The target is a putative gamma-glutamylcyclotransferase from Deinococcus, and the binder is an antibody Fv. All structures and outcomes here are computed, not measured.

Target sequence: MTPQPTHVFVYGTLMPGERNAHLTAAGVPQAQPATLRGFTLYHLHPEAYPALRPGPAEAQVRGVLLTYGPEAWAAALPQLDELEGVDEQPPLYTREVATLQLDSGEEVAAWVYIYARPDRLAQPGAVPVAGGDWRAAPHRERPAAGER

Starting binder: VH: DVQLQESGPSLVKPSQTLSLTCSVTGDSVEDDGWSWIRKFPGNRLEYMGYVFKQDKANYNPSLKSRISITRDTSKNQYYLDLNSVTTEDTATYYCANDYNEYWGQGTLVTVSA VL: DIVLTQSPATLSVTPGNSVSLSCRASQSGRSELHWYQQKSHESPRLLIKYQDEKASGIPSRFRGRGRGTRFRLSINSVETEDFGMYFCQQISRNHFTFGGGTKLEIK

Predicted structure:
Amino acid sequence: MTPQPTHVFVYGTLMPGERNAHLTAAGVPQAQPATLRGFTLYHLHPEAYPALRPGPAEAQVRGVLLTYGPEAWAAALPQLDELEGVDEQPPLYTREVATLQLDSGEEVAAWVYIYARPDRLAQPGAVPVAGGDWRAAPHRERPAAGER
Amino acid sequence: DVQLQESGPSLVKPSQTLSLTCSVTGDSVEDDGWSWIRKFPGNRLEYMGYVFKQDKANYNPSLKSRISITRDTSKNQYYLDLNSVTTEDTATYYCANDYNEYWGQGTLVTVSA
Amino acid sequence: DIVLTQSPATLSVTPGNSVSLSCRASQSGRSELHWYQQKSHESPRLLIKYQDEKASGIPSRFRGRGRGTRFRLSINSVETEDFGMYFCQQISRNHFTFGGGTKLEIK
Repeated sequence: MTPQPTHVFVYGTLMPGERNAHLTAAGVPQAQPATLRGFTLYHLHPEAYPALRPGPAEAQVRGVLLTYGPEAWAAALPQLDELEGVDEQPPLYTREVATLQLDSGEEVAAWVYIYARPDRLAQPGAVPVAGGDWRAAPHRERPAAGER
Repeated sequence: DVQLQESGPSLVKPSQTLSLTCSVTGDSVEDDGWSWIRKFPGNRLEYMGYVFKQDKANYNPSLKSRISITRDTSKNQYYLDLNSVTTEDTATYYCANDYNEYWGQGTLVTVSA
Repeated sequence: DIVLTQSPATLSVTPGNSVSLSCRASQSGRSELHWYQQKSHESPRLLIKYQDEKASGIPSRFRGRGRGTRFRLSINSVETEDFGMYFCQQISRNHFTFGGGTKLEIK
């Protein structure tokens, strides 16, 4: 029996410095840069949050691996699932395990939130994020430093 | 500074097409989304729709059969066409940029015989 | 479809006092709720983005909060320039719905 990870890959508004970072920061996780391969990242306009979907094998998404202790993970998980609408009918995102690559070359299994409404991606305003890095996407919503 | 300005007729007869122009300065309509919103008598707002990159548009379902939002990047303008209007389409029409941070001043359009 | 219910419909206040305006969503989801101000003879003005982020140039007396289905806009020490209409808007899951508005008027 393999224990489920207490690691989550974040690639959008949950990343450090992004508008929902308070949900991931509370358990004081270790944060490491990571890459997820085989997925395409979209910016959803005007929702101003990303959608992650399976894509070509060479596609990649740049983000952050957050590593929690078990108690901190147990406290964080329900809040993340609520934000990501995991229990909605139909779900907004599903939470699945995927393999990430750290900058060291090490591979790590982690939870990933995958967008579960492909019909939305057929509508206007779903724009692929060039380079797969939300932080470099033009026109995403971000408060200016010092305005909070 | 980004500025938006609506222009077009203030009076339209029932069954005609309402056509409005939004002229934009200080930003390009080529990128991002560009919206139309209206305010009815009695202070109710309705989001009508937007046009986005590559001239793709998303419309309020209540208007979907009657509405068209388009743009002309060479003139830095975008447009509203609302077909088959009735007196219930009397409202102040606003254009607004992506995320509705900048709004035009609004133009009152009355639909009356 | 998501329905936004704002209350009260009209709120009378003496300048210098504080107020809180309510916006309730009929369904829970991602909390992408914005607040707008519209003064007489003016266009709407974005006040608050994403529940609690002030838009550029918005005074500190305006504060937003809430999540799920219940959201509030607070105005501490109301000034005479604050009177007008206030609207909430939710854009969660591609729903572009406005509330019916709250009129803030001088008592």

The site is mostly loops, mixing charged residues (R19, E84, R117, E141) with rings (H45, P46, Y49, P124). Binder residues are marked HC (heavy chain) or LC (light chain) and numbered sequentially along each chain; unmarked residues are the target's. The template is the best design so far.

## Design 1

Q: LC E32 (CDR-L1) pairs with R19 and touches Y49, while in CDR-L3, LC I91 meets P46 and LC F96 has no steady partner. Evaluate LC E32K, I91V and F96L together: better, worse or equivalent?

A: A worse binder, by prediction, with no reliable pose. Lysine facing R19 could turn attraction into repulsion, though no change is isolated.

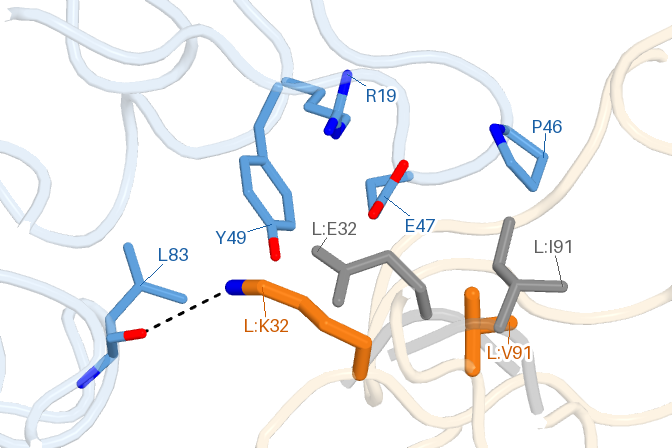
LC E32K and I91V near R19, P46 and Y49, with old side chains gray, new ones orange and target residues blue. The close-ups each come from a single predicted structure, whose polar contacts are dashed; the text counts only contacts that most of the models share.

## Design 2

Q: LC R30 (CDR-L1) forms a salt bridge with E84, hydrogen-bonds to T13 and Y93, and touches Y49 and L92. How would affinity compare with LC R30E?

A: Predicted affinity is lower, and the binder's placement is uncertain. Facing E84 with another acid probably outweighs any relief from repulsion by nearby R19.

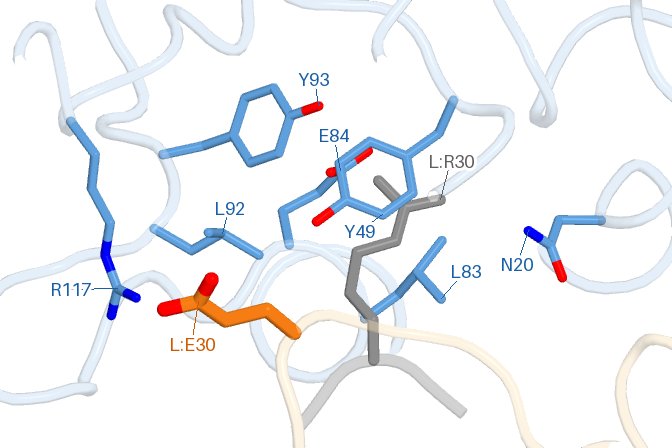
LC R30E, laid onto the template's pose, near Y49, E84 and Y93.

## Design 3

Q: HC K56 (CDR-H2) touches P124, and LC Y50 (CDR-L2) lies against R19, A48 and E141. What's the verdict on HC K56R with LC Y50L?

A: Unfavourable, with weaker predicted binding and no dependable pose. Leucine may be a poor substitute for the broad ring, but the arginine could also be responsible.

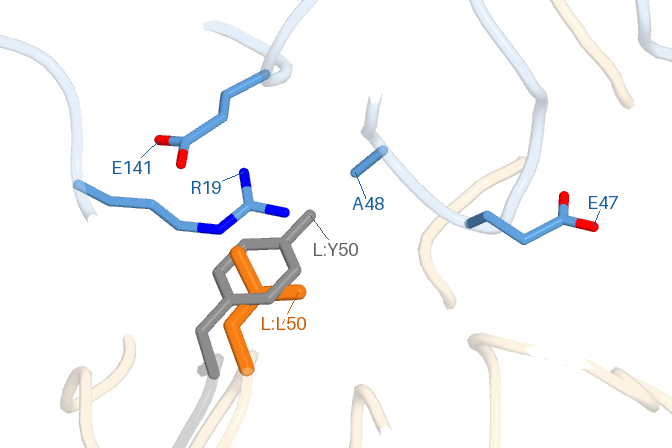
LC Y50L near R19, A48 and E141.

## Design 4

Q: HC D32 (CDR-H1) hydrogen-bonds to H139, and HC F52 (CDR-H2) covers H45, G125 and V127. How do HC D32Q and F52H rate together?

A: Most likely harmful to predicted binding. The model cannot place this design confidently. A smaller, polar ring may suit V127 less, or glutamine may miss H139.

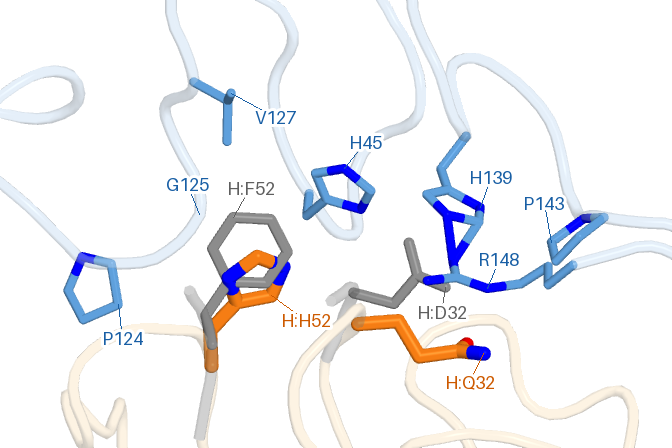
HC F52H and D32Q near H45, V127 and H139.

## Design 5

Q: HC K56 touches P124, HC D98 (CDR-H3) hydrogen-bonds to H45, and LC N94 (CDR-L3) grazes E47 and R120. How does a design with HC K56D, HC D98E and LC N94Q compare?

A: It is predicted to far outperform the template, and replaces it. HC D56 and HC E98 keep their partners, while LC Q94 reaches R120 and Q123 and makes a backbone hydrogen bond to E47. The pose shifts: LC R30 loses Y93 but bonds backbone to backbone with L83, and LC S92 bonds to Y49. Glutamine's reach may help, though credit cannot be divided.

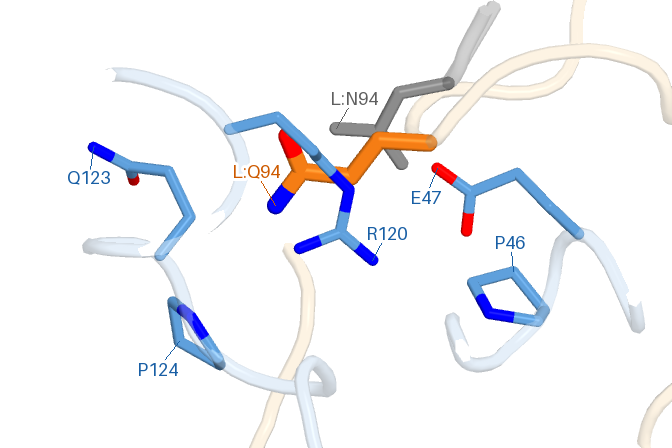
LC N94Q near E47, R120 and Q123.

## Design 6

Q: LC Q94 now engages E47, R120 and Q123. Would you expect LC Q94D to help?

A: No, it is predicted to hinder engagement greatly. Aspartate only brushes Q123, and the new bonds to L83 and Y49 disappear. It is probably too short, and its charge may be unwelcome near E47.

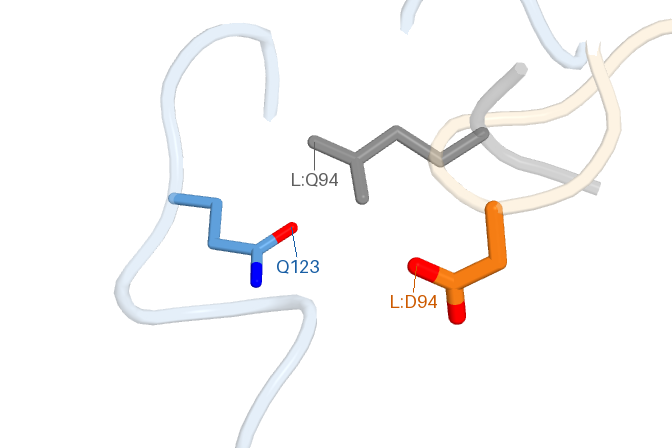
LC Q94D near Q123, with the old binder laid onto the new pose.

## Design 7

Q: HC Y99 (CDR-H3) now only skims H45, P46 and A48, while LC F96 rests on P46. With HC Y99K and LC F96G, is the binder better, worse or equivalent?

A: Better, as modelled, and both changes enter the template. HC K99 forms a salt bridge with E141, while LC G96 has no steady contact. Elsewhere, LC E53 pairs with R148 and HC D31 bonds to H139. Trading a loosely engaged ring for a charge pair plausibly helps, but glycine may contribute too.

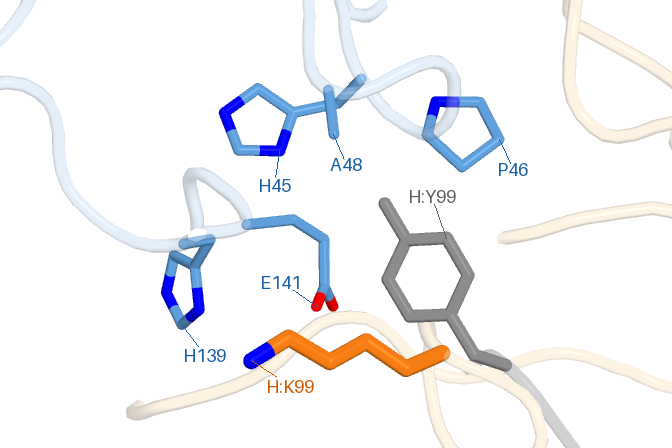
HC Y99K near H45, P46 and E141.

## Design 8

Q: LC E32 pairs with R19 and hydrogen-bonds to N20. Imagine only LC E32D differs: how would affinity compare?

A: Predicted affinity is roughly unchanged, so the template stays. Aspartate loses N20 but keeps the salt bridge, and LC I91 gains contact with P46. Charge seems to matter more than length here.

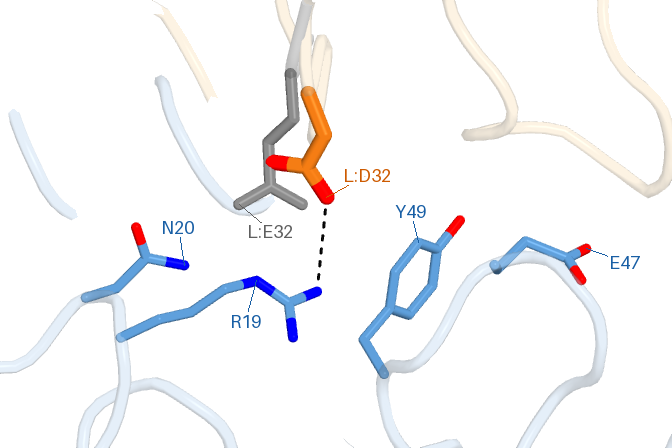
LC E32D near R19 and N20.

## Design 9

Q: HC E98 hydrogen-bonds to H45 and touches P46; LC Y50 lies against R19 and E141. What's the verdict on HC E98I with LC Y50L?

A: Very unfavourable, with much weaker predicted binding. Isoleucine keeps P46 but cannot hydrogen-bond to H45, and leucine keeps R19 but loses E141. CDR-L1 also lets go of E88. Either change could explain the drop.

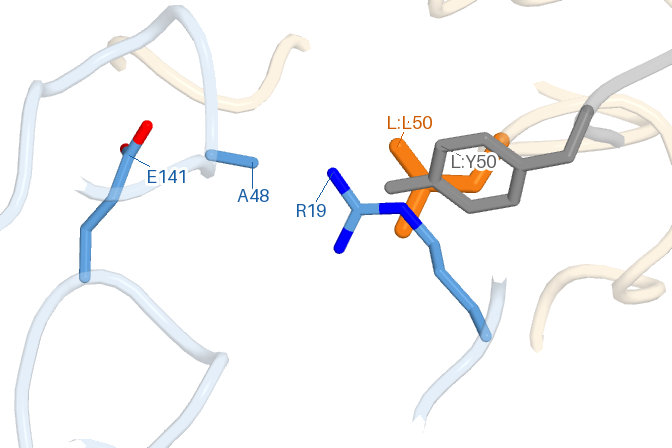
LC Y50L near R19, A48 and E141.

## Design 10

Q: LC R30 engages T13, Y49, L83, E84 and L92, while LC R93 (CDR-L3) pairs with E88 and touches L92. How do LC R30W and R93M rate together?

A: Very harmful, the model predicts, and no trustworthy pose emerges. Neither uncharged replacement can form a salt bridge, so this acidic patch probably loses its partners.

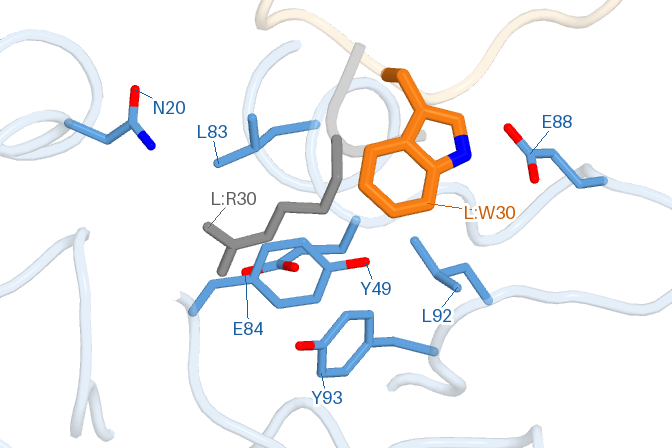
LC R30W, laid onto the template's pose, near Y49, E84 and E88.

## Design 11

Q: LC I91 makes only glancing contact with E47. How does LC I91R compare with the template?

A: It is predicted to outperform the template, and is carried forward. Arginine settles against P46, perhaps through its longer reach. No salt bridge appears, so the contacts do not show that its charge helps.

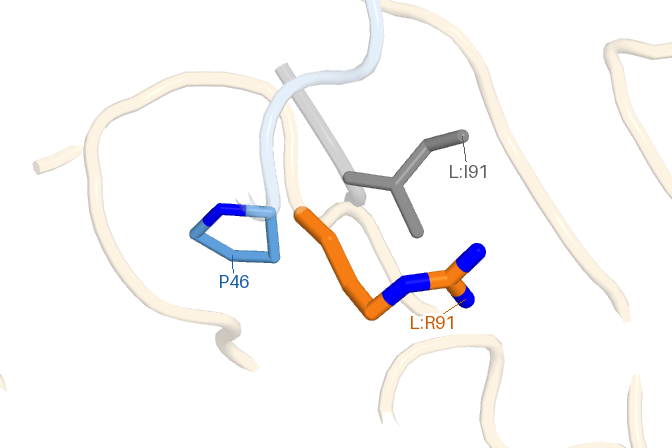
LC I91R beside P46.

## Design 12

Q: HC Y50 (CDR-H2) covers H45 and P46 and hydrogen-bonds to the H45 backbone. LC Q27 (CDR-L1) touches E88, and LC Q94 engages E47, R120 and Q123. Should HC Y50V, LC Q27S and LC Q94D help?

A: No, predicted engagement is far poorer. The pose is different, and none of the shorter side chains holds a steady contact. LC Q94D was already costly alone, so the cost of the others is unclear.

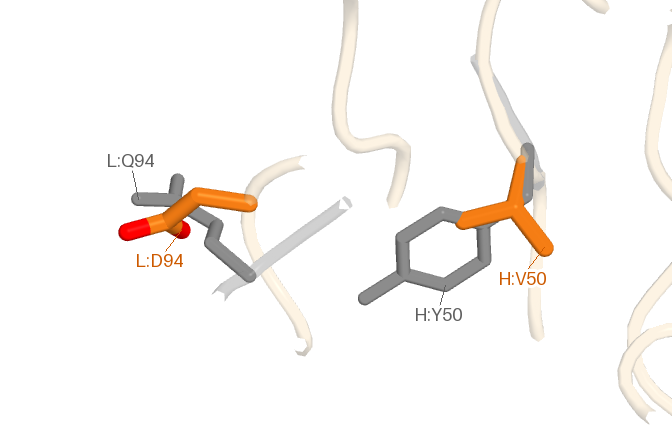
LC Q94D and HC Y50V, with the old binder laid onto the new pose and no target residue close enough to draw.

## Design 13

Q: HC A57 (CDR-H2) grazes P124. LC R93 pairs with E88 and touches L92, close to like-charged R117. Evaluate HC A57P with LC R93S: better, worse or equivalent?

A: A much worse binder, by prediction. Proline still grazes P124, while serine only brushes P46 and E47. Losing E88 and L92 is the likelier cause, though proline could also strain its loop.

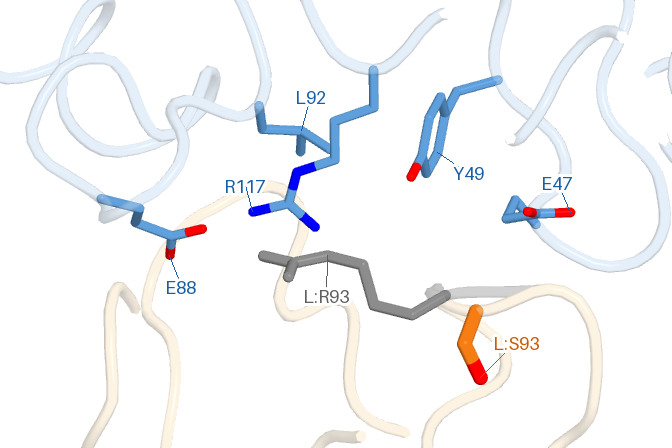
LC R93S near E47, E88, L92 and R117.

## Design 14

Q: LC R91 rests on P46, and LC R93 sits by E88, L92 and R117. How would affinity compare with LC R91H and R93E?

A: Predicted affinity is far lower. Histidine has no steady contact, and glutamate only skims R148. The pose shifts, pulling HC Y50 and HC F52 off H45. Repulsion from E88 may outweigh attraction to R117, though neither change is isolated.

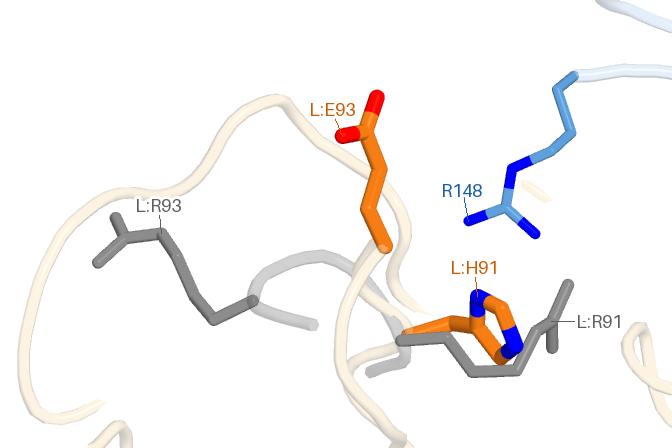
LC R93E and R91H near R148, with the old binder laid onto the new pose.

## What the target wants

Design 11 is the best overall, with a confident modelled interface and far better predicted binding than the start. It carries HC K56D, D98E and Y99K, and LC I91R, N94Q and F96G.

Final binder: VH: DVQLQESGPSLVKPSQTLSLTCSVTGDSVEDDGWSWIRKFPGNRLEYMGYVFKQDDANYNPSLKSRISITRDTSKNQYYLDLNSVTTEDTATYYCANEKNEYWGQGTLVTVSA VL: DIVLTQSPATLSVTPGNSVSLSCRASQSGRSELHWYQQKSHESPRLLIKYQDEKASGIPSRFRGRGRGTRFRLSINSVETEDFGMYFCQQRSRQHGTFGGGTKLEIK

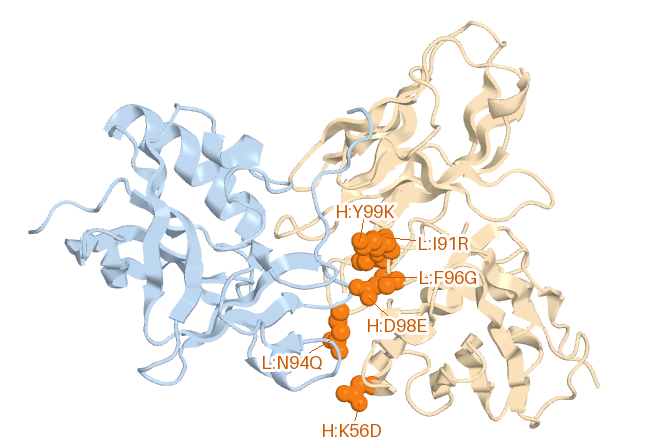
The final complex, target pale blue and binder pale orange, with side chains that differ from the start as orange spheres.

The predictions favor matched charges: arginines at LC 30 and LC 93 for E84 and E88, either acid at LC 32 for R19, and lysine at HC 99 for E141. They also favor long side chains around H45, P46 and E47: glutamate at HC 98, arginine at LC 91 and glutamine at LC 94.

The best design keeps aromatic rings at HC 50 and HC 52 against H45, and at LC 50 against R19 and E141. Support for these, and for HC 98, HC 99 and LC 93, comes only from combined changes.

The clearest things to avoid, as predicted, are glutamate at LC 30 and aspartate at LC 94. Every design that gives up the LC 93 arginine or one of those rings also fares worse.